# Reshaping a nanobody against the helical face of a ribbon-helix-helix antitoxin

The target is the antitoxin component of a toxin-antitoxin system, a ribbon-helix-helix domain protein from the FCB group. The nanobody covers a mostly helical surface where greasy and aromatic side chains sit among lysines and a few small polar residues. Every structure and every change in binding described here is a model's reasonable estimate; none was measured.

Target sequence: MNKQMKYLVEGITKDIIAYLMEDNRCDLSTALKEFYNSETFAKLSDESTGLYIESSAYVYEMLKGELKFGEI

Starting nanobody sequence: QVQLQESGGGLVQPGGSLRLSCAASGLTGDIVLWSWYRQAPGKERELVATTDVVIGMSQYADSVKGRFTISRDNAKNTVSLQMNSLKPEDTAVYYCNLDLLEGGKLKDYWGQGTQVTVSS

A model of the two together, with the target as the first chain:
């Protein structure tokens, strides 16, 4: 992962962690582990997907879709 | 090989202070999260404090808020726990835990633990 991609991924990650903590009322370590272990993060960190250039809101909607299907 | 070495444990009187340190070597990925856990005899291991590298936030168990401070030194790959106003209830083995991002997945690593004993 090059420096620019890493910077973009980290920015999106910060936003998503904040969204998770607010929406799920969970602590930092829970939110971090939930996101980092998700398929959505795997795609975000994969250069070939180009997901890292999308908005944090777009990526968060993907994550919420993944978690909803995984719950049910 | 990733290795974590805790230090700084010992025997202290109630109201005293200790500073724990944990140094990481052999890193196989990016550091994401440092945590301190503790386990007293006959009790479940509990989270004491955590600090992340991405957001730069720290969180604490209610039982230690205002008394313990977690900090990290990125240059030395070290996390520390400053423990003030120690109580007998803080007696436990304290473990360092590190979450690394390896190949797109988190993997955590544990130290061997350091004993903290608070007794008069």

Residues are numbered sequentially along each chain. In the starting model, CDR1 placed Val32 on the target's Tyr36 and Leu33 on its Ser29. From CDR2, Asp52 met Leu32, Val54 met Thr13, Ile55 lay against Lys14 and Ile17, and Met57 lay against Leu28. Gln59 touched Asp27 and Leu28, and its side chain hydrogen-bonded to the backbone of Leu28. From CDR3, Leu101 reached Tyr36 and Phe41, while Leu106 covered Lys33 and Tyr36.

## Trial 1: p.Leu33Glu and p.Ile55Leu

The first pair changed CDR1 and CDR2 together. The binder's Leu33 had rested on the target's Ser29, and its Ile55 on Lys14 and Ile17.

Logged p.Leu33Glu with p.Ile55Leu. Predicted affinity for the target: worsened. The starting design was kept. Neither new side chain could be placed reliably, so the contacts don't explain the result. One possible reason is the charge that glutamate brought to a position previously held by a nonpolar residue.

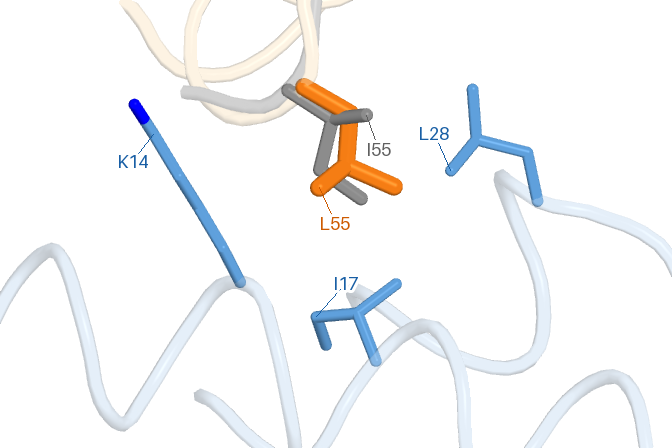
Close-up of p.Ile55Leu, with the old side chain in gray, the new one in orange and the target's Lys14, Ile17 and Leu28 in blue. Each close-up shows one of several predicted models, with close polar atoms joined by dashes; a bond that most other predictions lack is treated as absent in the text.

## Trial 2: p.Val54Arg and p.Leu101Phe

Val54, in CDR2, had touched the target's Thr13. Leu101, in CDR3, had lain against Tyr36 and Phe41.

For the variant carrying p.Val54Arg and p.Leu101Phe, predicted affinity for the target relative to the running best rose. Both swaps were carried forward. Arg54 now lay against Tyr36, and Phe101 kept its contact with Phe41. Arginine's longer reach and phenylalanine's aromatic ring plausibly suited this aromatic part of the target, though the pair can't be separated.

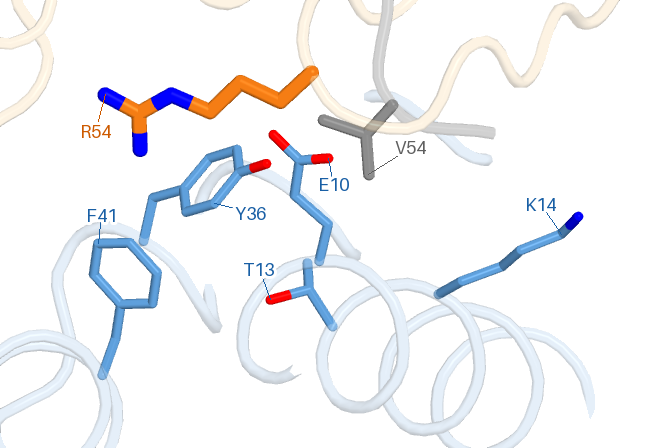
Close-up of p.Val54Arg with the target's Glu10, Thr13, Lys14, Tyr36 and Phe41.

## Trial 3: p.Met57Ile

Met57 sits in CDR2. In the running best it lay across the target's Ile17 and Leu28.

It is p.Met57Ile alone whose predicted consequences are reported here: binding worsened, and Met57 stayed. Ile57 still touched Leu28 but met Lys14 instead of Ile17. Elsewhere, the binder's Asp52 lost a hydrogen bond to Tyr36. The likely reason is that isoleucine is shorter than methionine and covers the greasy surface less well.

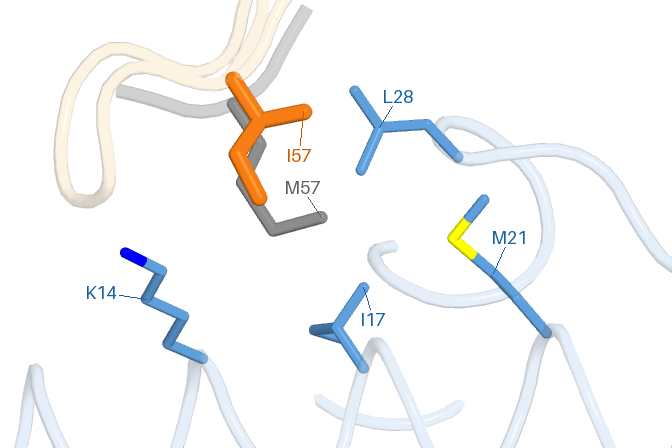
Close-up of p.Met57Ile with the target's Lys14, Ile17, Met21 and Leu28.

## Trial 4: p.Asp99Tyr and p.Leu106Arg

Both positions are in CDR3. Asp99 made only a marginal contact with the target's Lys33. Leu106 covered Lys33 and Tyr36, and its backbone hydrogen-bonded to Asn37.

The thing to know about p.Asp99Tyr with p.Leu106Arg is that the pair was predicted to weaken the interaction with the target severely. The running best was unchanged. Neither new side chain had a dependable position in the model. Arg106 would have put a positive charge where leucine had met Lys33, which may have contributed, but the trial doesn't divide the loss between the two swaps.

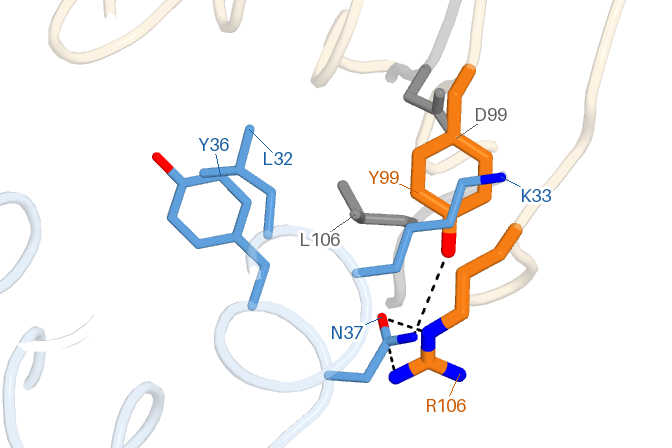
Close-up of p.Leu106Arg and p.Asp99Tyr with the target's Leu32, Lys33, Tyr36 and Asn37.

## Trial 5: p.Leu33Thr and p.Arg54Lys

Leu33 now touched the target's Ser29 and Leu32, while Arg54 lay against Tyr36.

CDR1 and CDR2, p.Leu33Thr and p.Arg54Lys in the binder: together they were predicted to weaken binding to the target, and neither was kept. Thr33 held on to Leu32 but not Ser29. Lys54 made only slight contact with Glu10 and Tyr36. Asp52 lost its hydrogen bond to Tyr36, and Ile55 lost contact with Glu10. Threonine is smaller and more polar than leucine, which probably left the greasy contact poorer; the share owed to Lys54 is unknown.

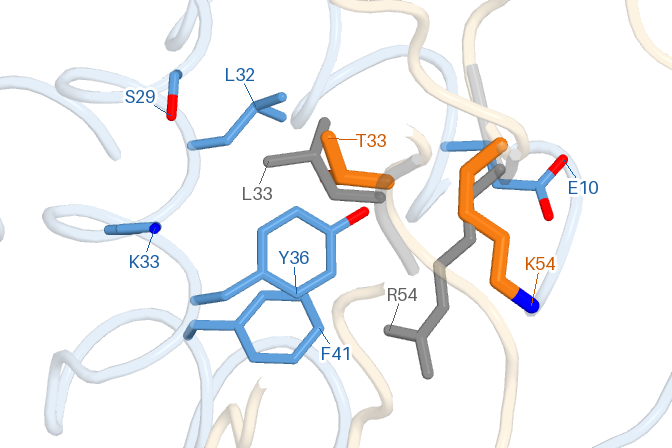
Close-up of p.Leu33Thr and p.Arg54Lys with the target's Glu10, Ser29, Leu32, Lys33, Tyr36 and Phe41.

## Trial 6: p.Asp52Val and p.Phe101Lys

In CDR2, Asp52 touched the target's Leu32 and hydrogen-bonded to Tyr36. In CDR3, Phe101 rested on Phe41.

For binding to the target, p.Asp52Val combined with p.Phe101Lys was predicted to be very harmful. The running best stood. The model gave no trustworthy contacts for Val52 or Lys101. Replacing an aromatic ring with a charged chain opposite Phe41 is a plausible cause, but Asp52 had changed as well.

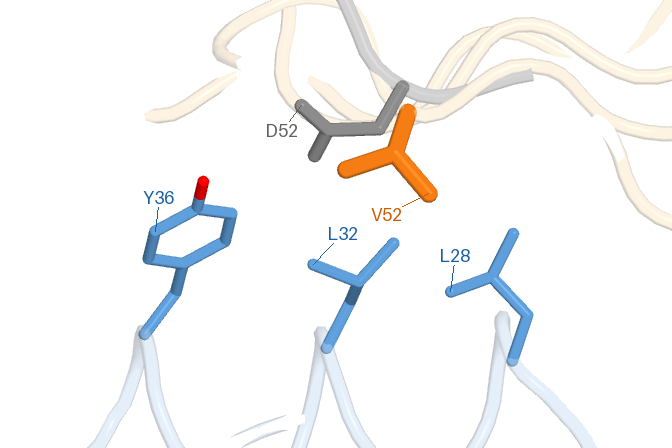
Close-up of p.Asp52Val, with the variant laid onto the earlier design's pose, and the target's Leu28, Leu32 and Tyr36.

## Trial 7: p.Asp99Leu

This swap returned to CDR3 position 99, where aspartate only grazed the target's Lys33.

Logged p.Asp99Leu. Predicted affinity for the target: improved. Leu99 was carried forward. It settled firmly against Lys33, while Val32 gained Leu32, Leu33 gained Leu28 and Met57 gained Met21. There were losses too: Asp52 gave up its firm contact with Leu32 and its hydrogen bond to Tyr36, and Ile55 let go of Glu10. Leucine probably helped by packing against the carbon chain of Lys33, which seems to have outweighed the loss of an opposite charge.

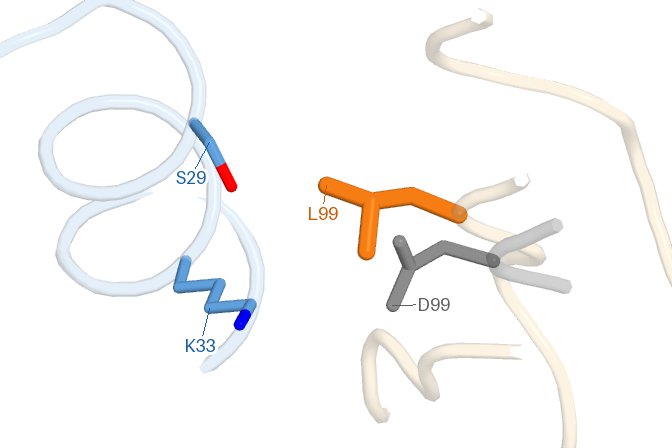
Close-up of p.Asp99Leu with the target's Ser29 and Lys33.

## Trial 8: p.Met57Ile and p.Leu106Val

Met57 now lay on the target's Met21 and Leu28. Leu106 covered Leu32, Lys33 and Tyr36, with its backbone hydrogen-bonded to Asn37.

For the p.Met57Ile and p.Leu106Val variant, predicted affinity for the target relative to the running best fell. Both original residues stayed. Ile57 kept only Leu28. Val106 kept Tyr36 and the backbone hydrogen bond, but not Leu32 or Lys33. Both new side chains are shorter, which fits the lost coverage.

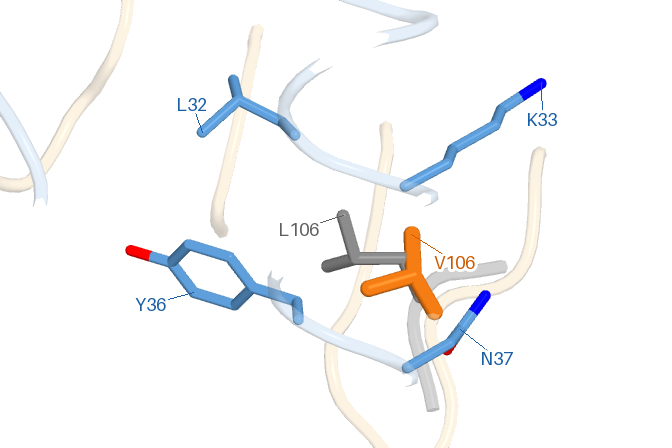
Close-up of p.Leu106Val with the target's Leu32, Lys33, Tyr36 and Asn37.

## Trial 9: p.Asp52Val and p.Phe101Leu

Asp52 was by now only lightly in touch with the target's Leu28 and Leu32. Phe101 lay against Tyr36 and Phe41.

It is p.Asp52Val together with p.Phe101Leu whose predicted consequences are reported here: binding worsened, and the running best was retained. Val52 made good contact with both leucines, but Leu101 had no lasting contact. Around them, Met57 exchanged Met21 for Ile17, Gln59 gained Asp27, Leu33 lost Leu28 and Ile55 lost Ile17. Arg54 also came near Lys6, a like charge. The missing aromatic ring at 101 is the likelier cause, though this trial can't prove it.

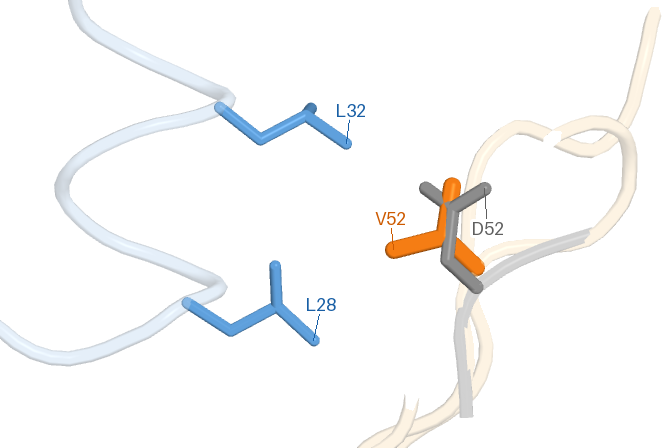
Close-up of p.Asp52Val with the target's Leu28 and Leu32.

## Trial 10: p.Ile55Asp and p.Phe101Leu

Ile55, in CDR2, touched the target's Thr13, Lys14 and Ile17. Phe101 again met Tyr36 and Phe41.

The thing to know about p.Ile55Asp with p.Phe101Leu is that the combination was predicted to weaken the interaction with the target greatly. It was not kept. Asp55 held no stable contact, and Leu101 only brushed Tyr36. Val32 lost Leu32 and Tyr36, and Met57 lost Met21. New contacts did form: Arg54 hydrogen-bonded to Tyr36, Leu99 reached Leu32, and the Lys105 side chain hydrogen-bonded to the backbone of Asn37. A charged residue in place of isoleucine probably cost nonpolar packing, but the two swaps remain entangled.

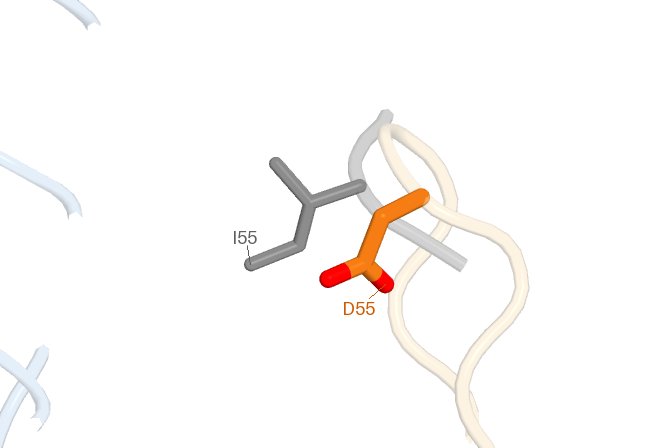
Close-up of p.Ile55Asp, with the old binder laid onto the new pose and no target residue close enough to be drawn.

## Trial 11: p.Gln59Met and p.Gly104Trp

Gln59 touched the target's Leu28, and its side chain hydrogen-bonded to that residue's backbone. Gly104, in CDR3, came only lightly near Tyr36 and Asn37.

CDR2 and CDR3, p.Gln59Met and p.Gly104Trp in the binder: the pair was predicted to weaken binding to the target heavily. The running best remained. The positions of both new side chains were too uncertain to interpret. Methionine cannot replace glutamine's side-chain hydrogen bond, and tryptophan is far bulkier than glycine; either could have contributed.

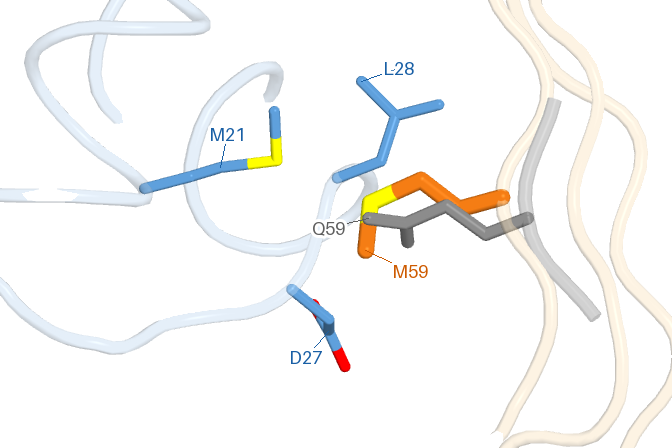
Close-up of p.Gln59Met with the target's Met21, Asp27 and Leu28.

## Trial 12: p.Thr50Ser and p.Asp52Val

Both residues belong to CDR2. Thr50 lay on the target's Leu28, and Asp52 touched Leu28 and Leu32 lightly.

For binding to the target, p.Thr50Ser with p.Asp52Val was predicted to be beneficial. Both were carried forward. Ser50 retained only a faint contact with Leu28, while Val52 rested firmly on Leu28 and Leu32. Met57 moved from Met21 to Ile17, Gln59 gained Asp27, and Ile55 lost Ile17. Nonpolar valine is a natural match for two leucines and may account for the gain, but neither swap was tried alone.

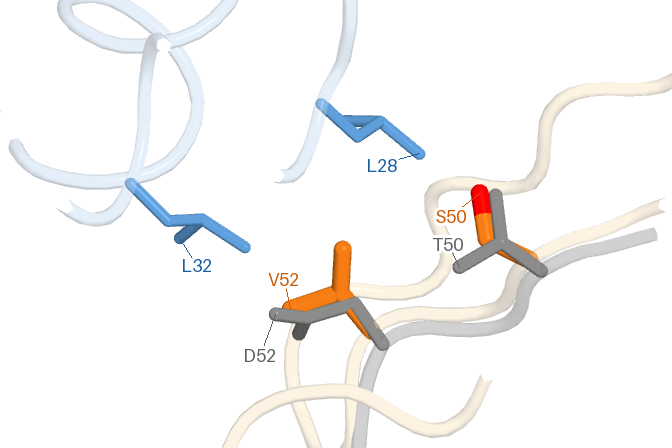
Close-up of p.Asp52Val and p.Thr50Ser with the target's Leu28 and Leu32.

## Trial 13: p.Leu33Gln and p.Leu106Val

Leu33 touched the target's Leu28, Ser29 and Leu32. Leu106 covered Leu32, Lys33 and Tyr36, with its backbone hydrogen bond to Asn37.

Logged p.Leu33Gln with p.Leu106Val. Predicted affinity for the target: much worsened. Both leucines stayed. Gln33 gained a hydrogen bond to Ser29 but lost Leu28. Val106 lost Leu32 and kept its other contacts. The added polar bond apparently did not repay the lost greasy contact.

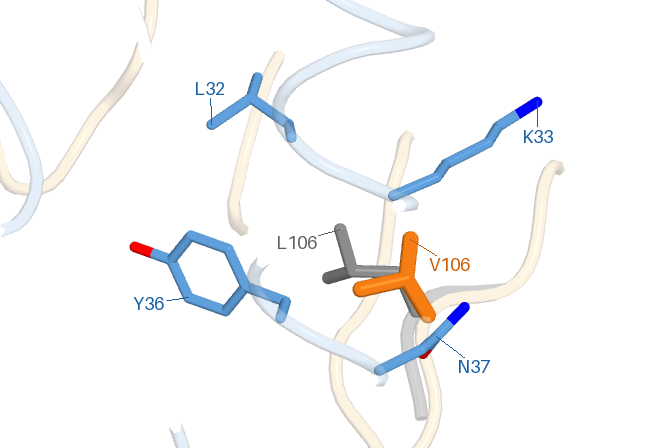
Close-up of p.Leu106Val with the target's Leu32, Lys33, Tyr36 and Asn37.

## Trial 14: p.Val32Ile and p.Ile55Leu

Val32, in CDR1, met the target's Leu32 and Tyr36. Ile55 met Glu10 and Lys14.

For the p.Val32Ile and p.Ile55Leu variant, predicted affinity for the target relative to the running best stayed about level. The running best was left as it was. Ile32 kept both contacts, while Leu55 kept Glu10 but not Lys14. These are exchanges between similar nonpolar side chains, which may be why little changed.

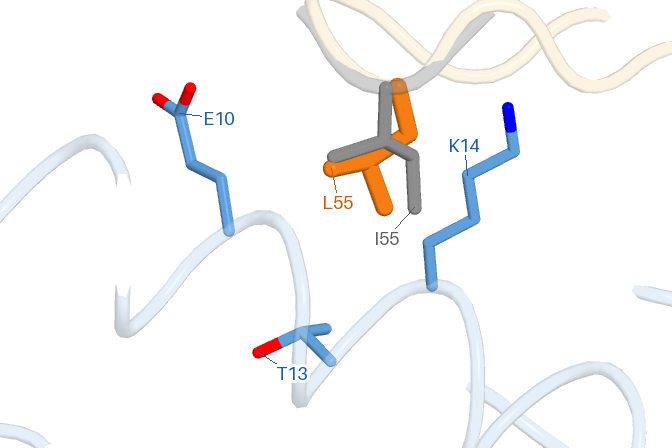
Close-up of p.Ile55Leu with the target's Glu10, Thr13 and Lys14.

## Trial 15: p.Leu106Val

Here the CDR3 swap stood alone. Leu106 still covered the target's Leu32, Lys33 and Tyr36 and held Asn37 through its backbone.

It is p.Leu106Val alone whose predicted consequences are reported here: binding worsened, and Leu106 stayed. Val106 kept Tyr36 and the backbone hydrogen bond but lost Leu32 and Lys33. The shorter side chain probably covers too little. Trial 13 paired this swap with Gln33 on the same background and fared worse still, which suggests that Gln33 carried a cost of its own.

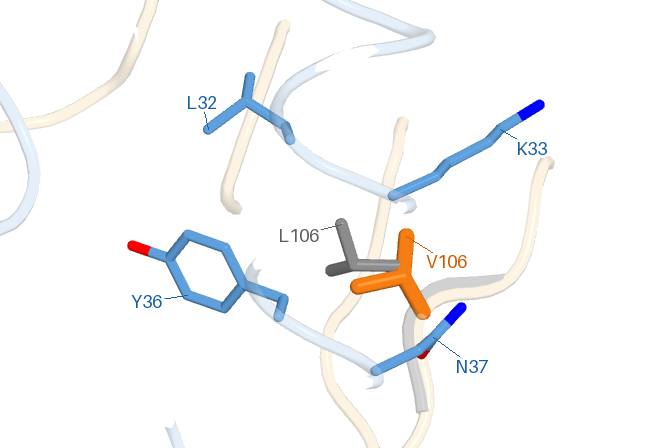
Close-up of p.Leu106Val with the target's Leu32, Lys33, Tyr36 and Asn37.

## Trial 16: p.Ile55Leu

This was the CDR2 swap by itself, at a residue touching the target's Glu10 and Lys14.

The thing to know about p.Ile55Leu is that it was predicted to leave the interaction with the target about as it was. Ile55 stayed in the running best. Leu55 kept both contacts, consistent with two nonpolar side chains of equal size doing the same job.

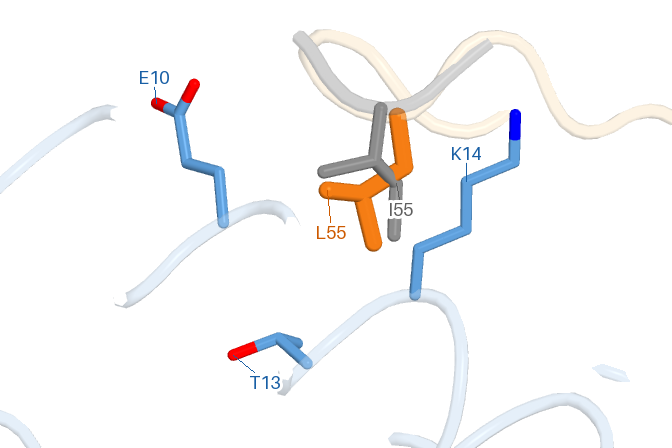
Close-up of p.Ile55Leu with the target's Glu10, Thr13 and Lys14.

## Trial 17: p.Gly104Ala

Gly104 lies in CDR3, just within reach of the target's Tyr36 and Asn37.

CDR3, p.Gly104Ala in the binder: this single swap was predicted to weaken binding to the target badly. Glycine stayed. Ala104 kept the same light contacts, but Phe101 lost Phe41 and Leu106 lost Leu32. Even one added methyl group may disturb the loop here, though the contacts alone don't explain so large a drop.

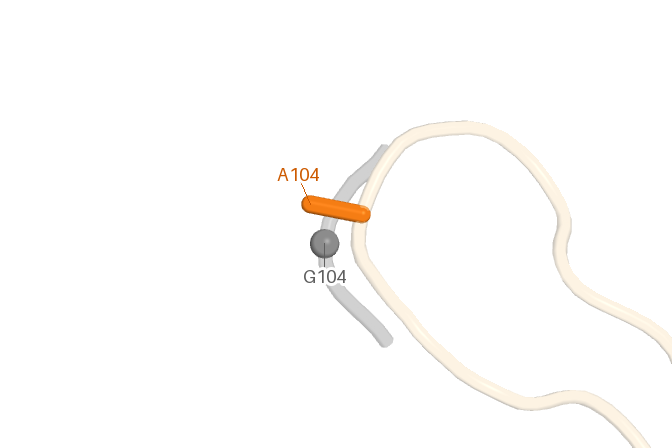
Close-up of p.Gly104Ala, with no target residue close enough to be drawn.

## Trial 18: p.Leu33Gln and p.Met57Ile

Leu33 met the target's Leu28, Ser29 and Leu32. Met57 now spanned Lys14, Ile17, Ala18 and Leu28.

For binding to the target, p.Leu33Gln with p.Met57Ile was predicted to be harmful. The running best was unchanged. Gln33 again hydrogen-bonded to Ser29 and lost Leu28. Ile57 kept only Leu28, and Gln59 lost Asp27. A more polar residue at 33 and a shorter one at 57 both plausibly reduced nonpolar coverage.

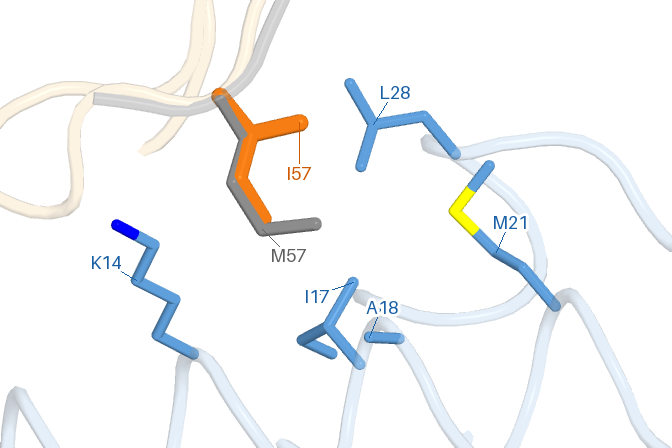
Close-up of p.Met57Ile with the target's Lys14, Ile17, Ala18, Met21 and Leu28.

## The design that came through

The overall best was the design from trial 12, predicted to bind far better than the start. It carries p.Thr50Ser, p.Asp52Val, p.Val54Arg, p.Asp99Leu and p.Leu101Phe.

Final nanobody sequence: QVQLQESGGGLVQPGGSLRLSCAASGLTGDIVLWSWYRQAPGKERELVASTVVRIGMSQYADSVKGRFTISRDNAKNTVSLQMNSLKPEDTAVYYCNLLLFEGGKLKDYWGQGTQVTVSS

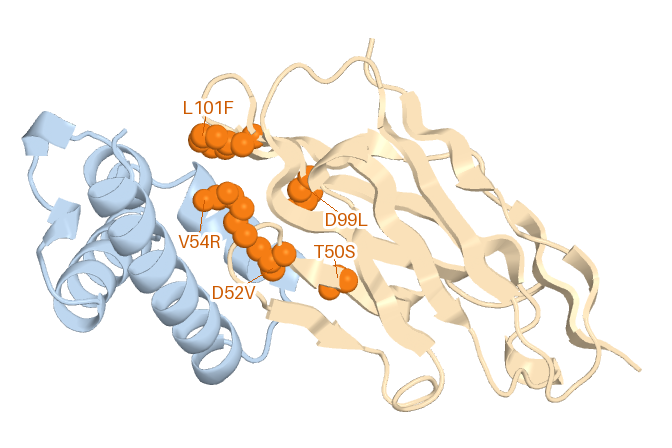
The whole final complex, with the target in pale blue, the binder in pale orange and the side chains that differ from the start as orange spheres.

## What this target wants from a binder

The predictions favor a nonpolar core over the target's Leu28, Leu32 and Tyr36. Binder position 33 should stay leucine: glutamate, threonine and glutamine all appeared in losing pairs, and the evidence against glutamine is the clearest. Position 106 also favors leucine, since valine lost ground even alone. Position 57 favors methionine's length over isoleucine. Position 55 accepts isoleucine or leucine equally, while aspartate appeared only in a pair that did badly. Valine at 52 looks suited to Leu28 and Leu32, though its benefit was never isolated.

Around that core, leucine at 99 is favored against the target's Lys33, a gain seen with a single swap. Position 101 appears to want phenylalanine facing Tyr36 and Phe41; leucine and lysine there appeared only in losing pairs. Arginine at 54 ends in a salt bridge with Glu10, although it also sits near the like-charged Lys6. Asp108 forms another salt bridge, with Lys33. Gln59 is worth keeping for its side-chain hydrogen bond to the backbone of Leu28, with the caution that its replacement was tested only alongside another swap.

What to avoid, on these predictions, is charge or added polarity in the nonpolar core, shortened side chains at 57 and 106, and any side chain at 104, where even alanine was costly.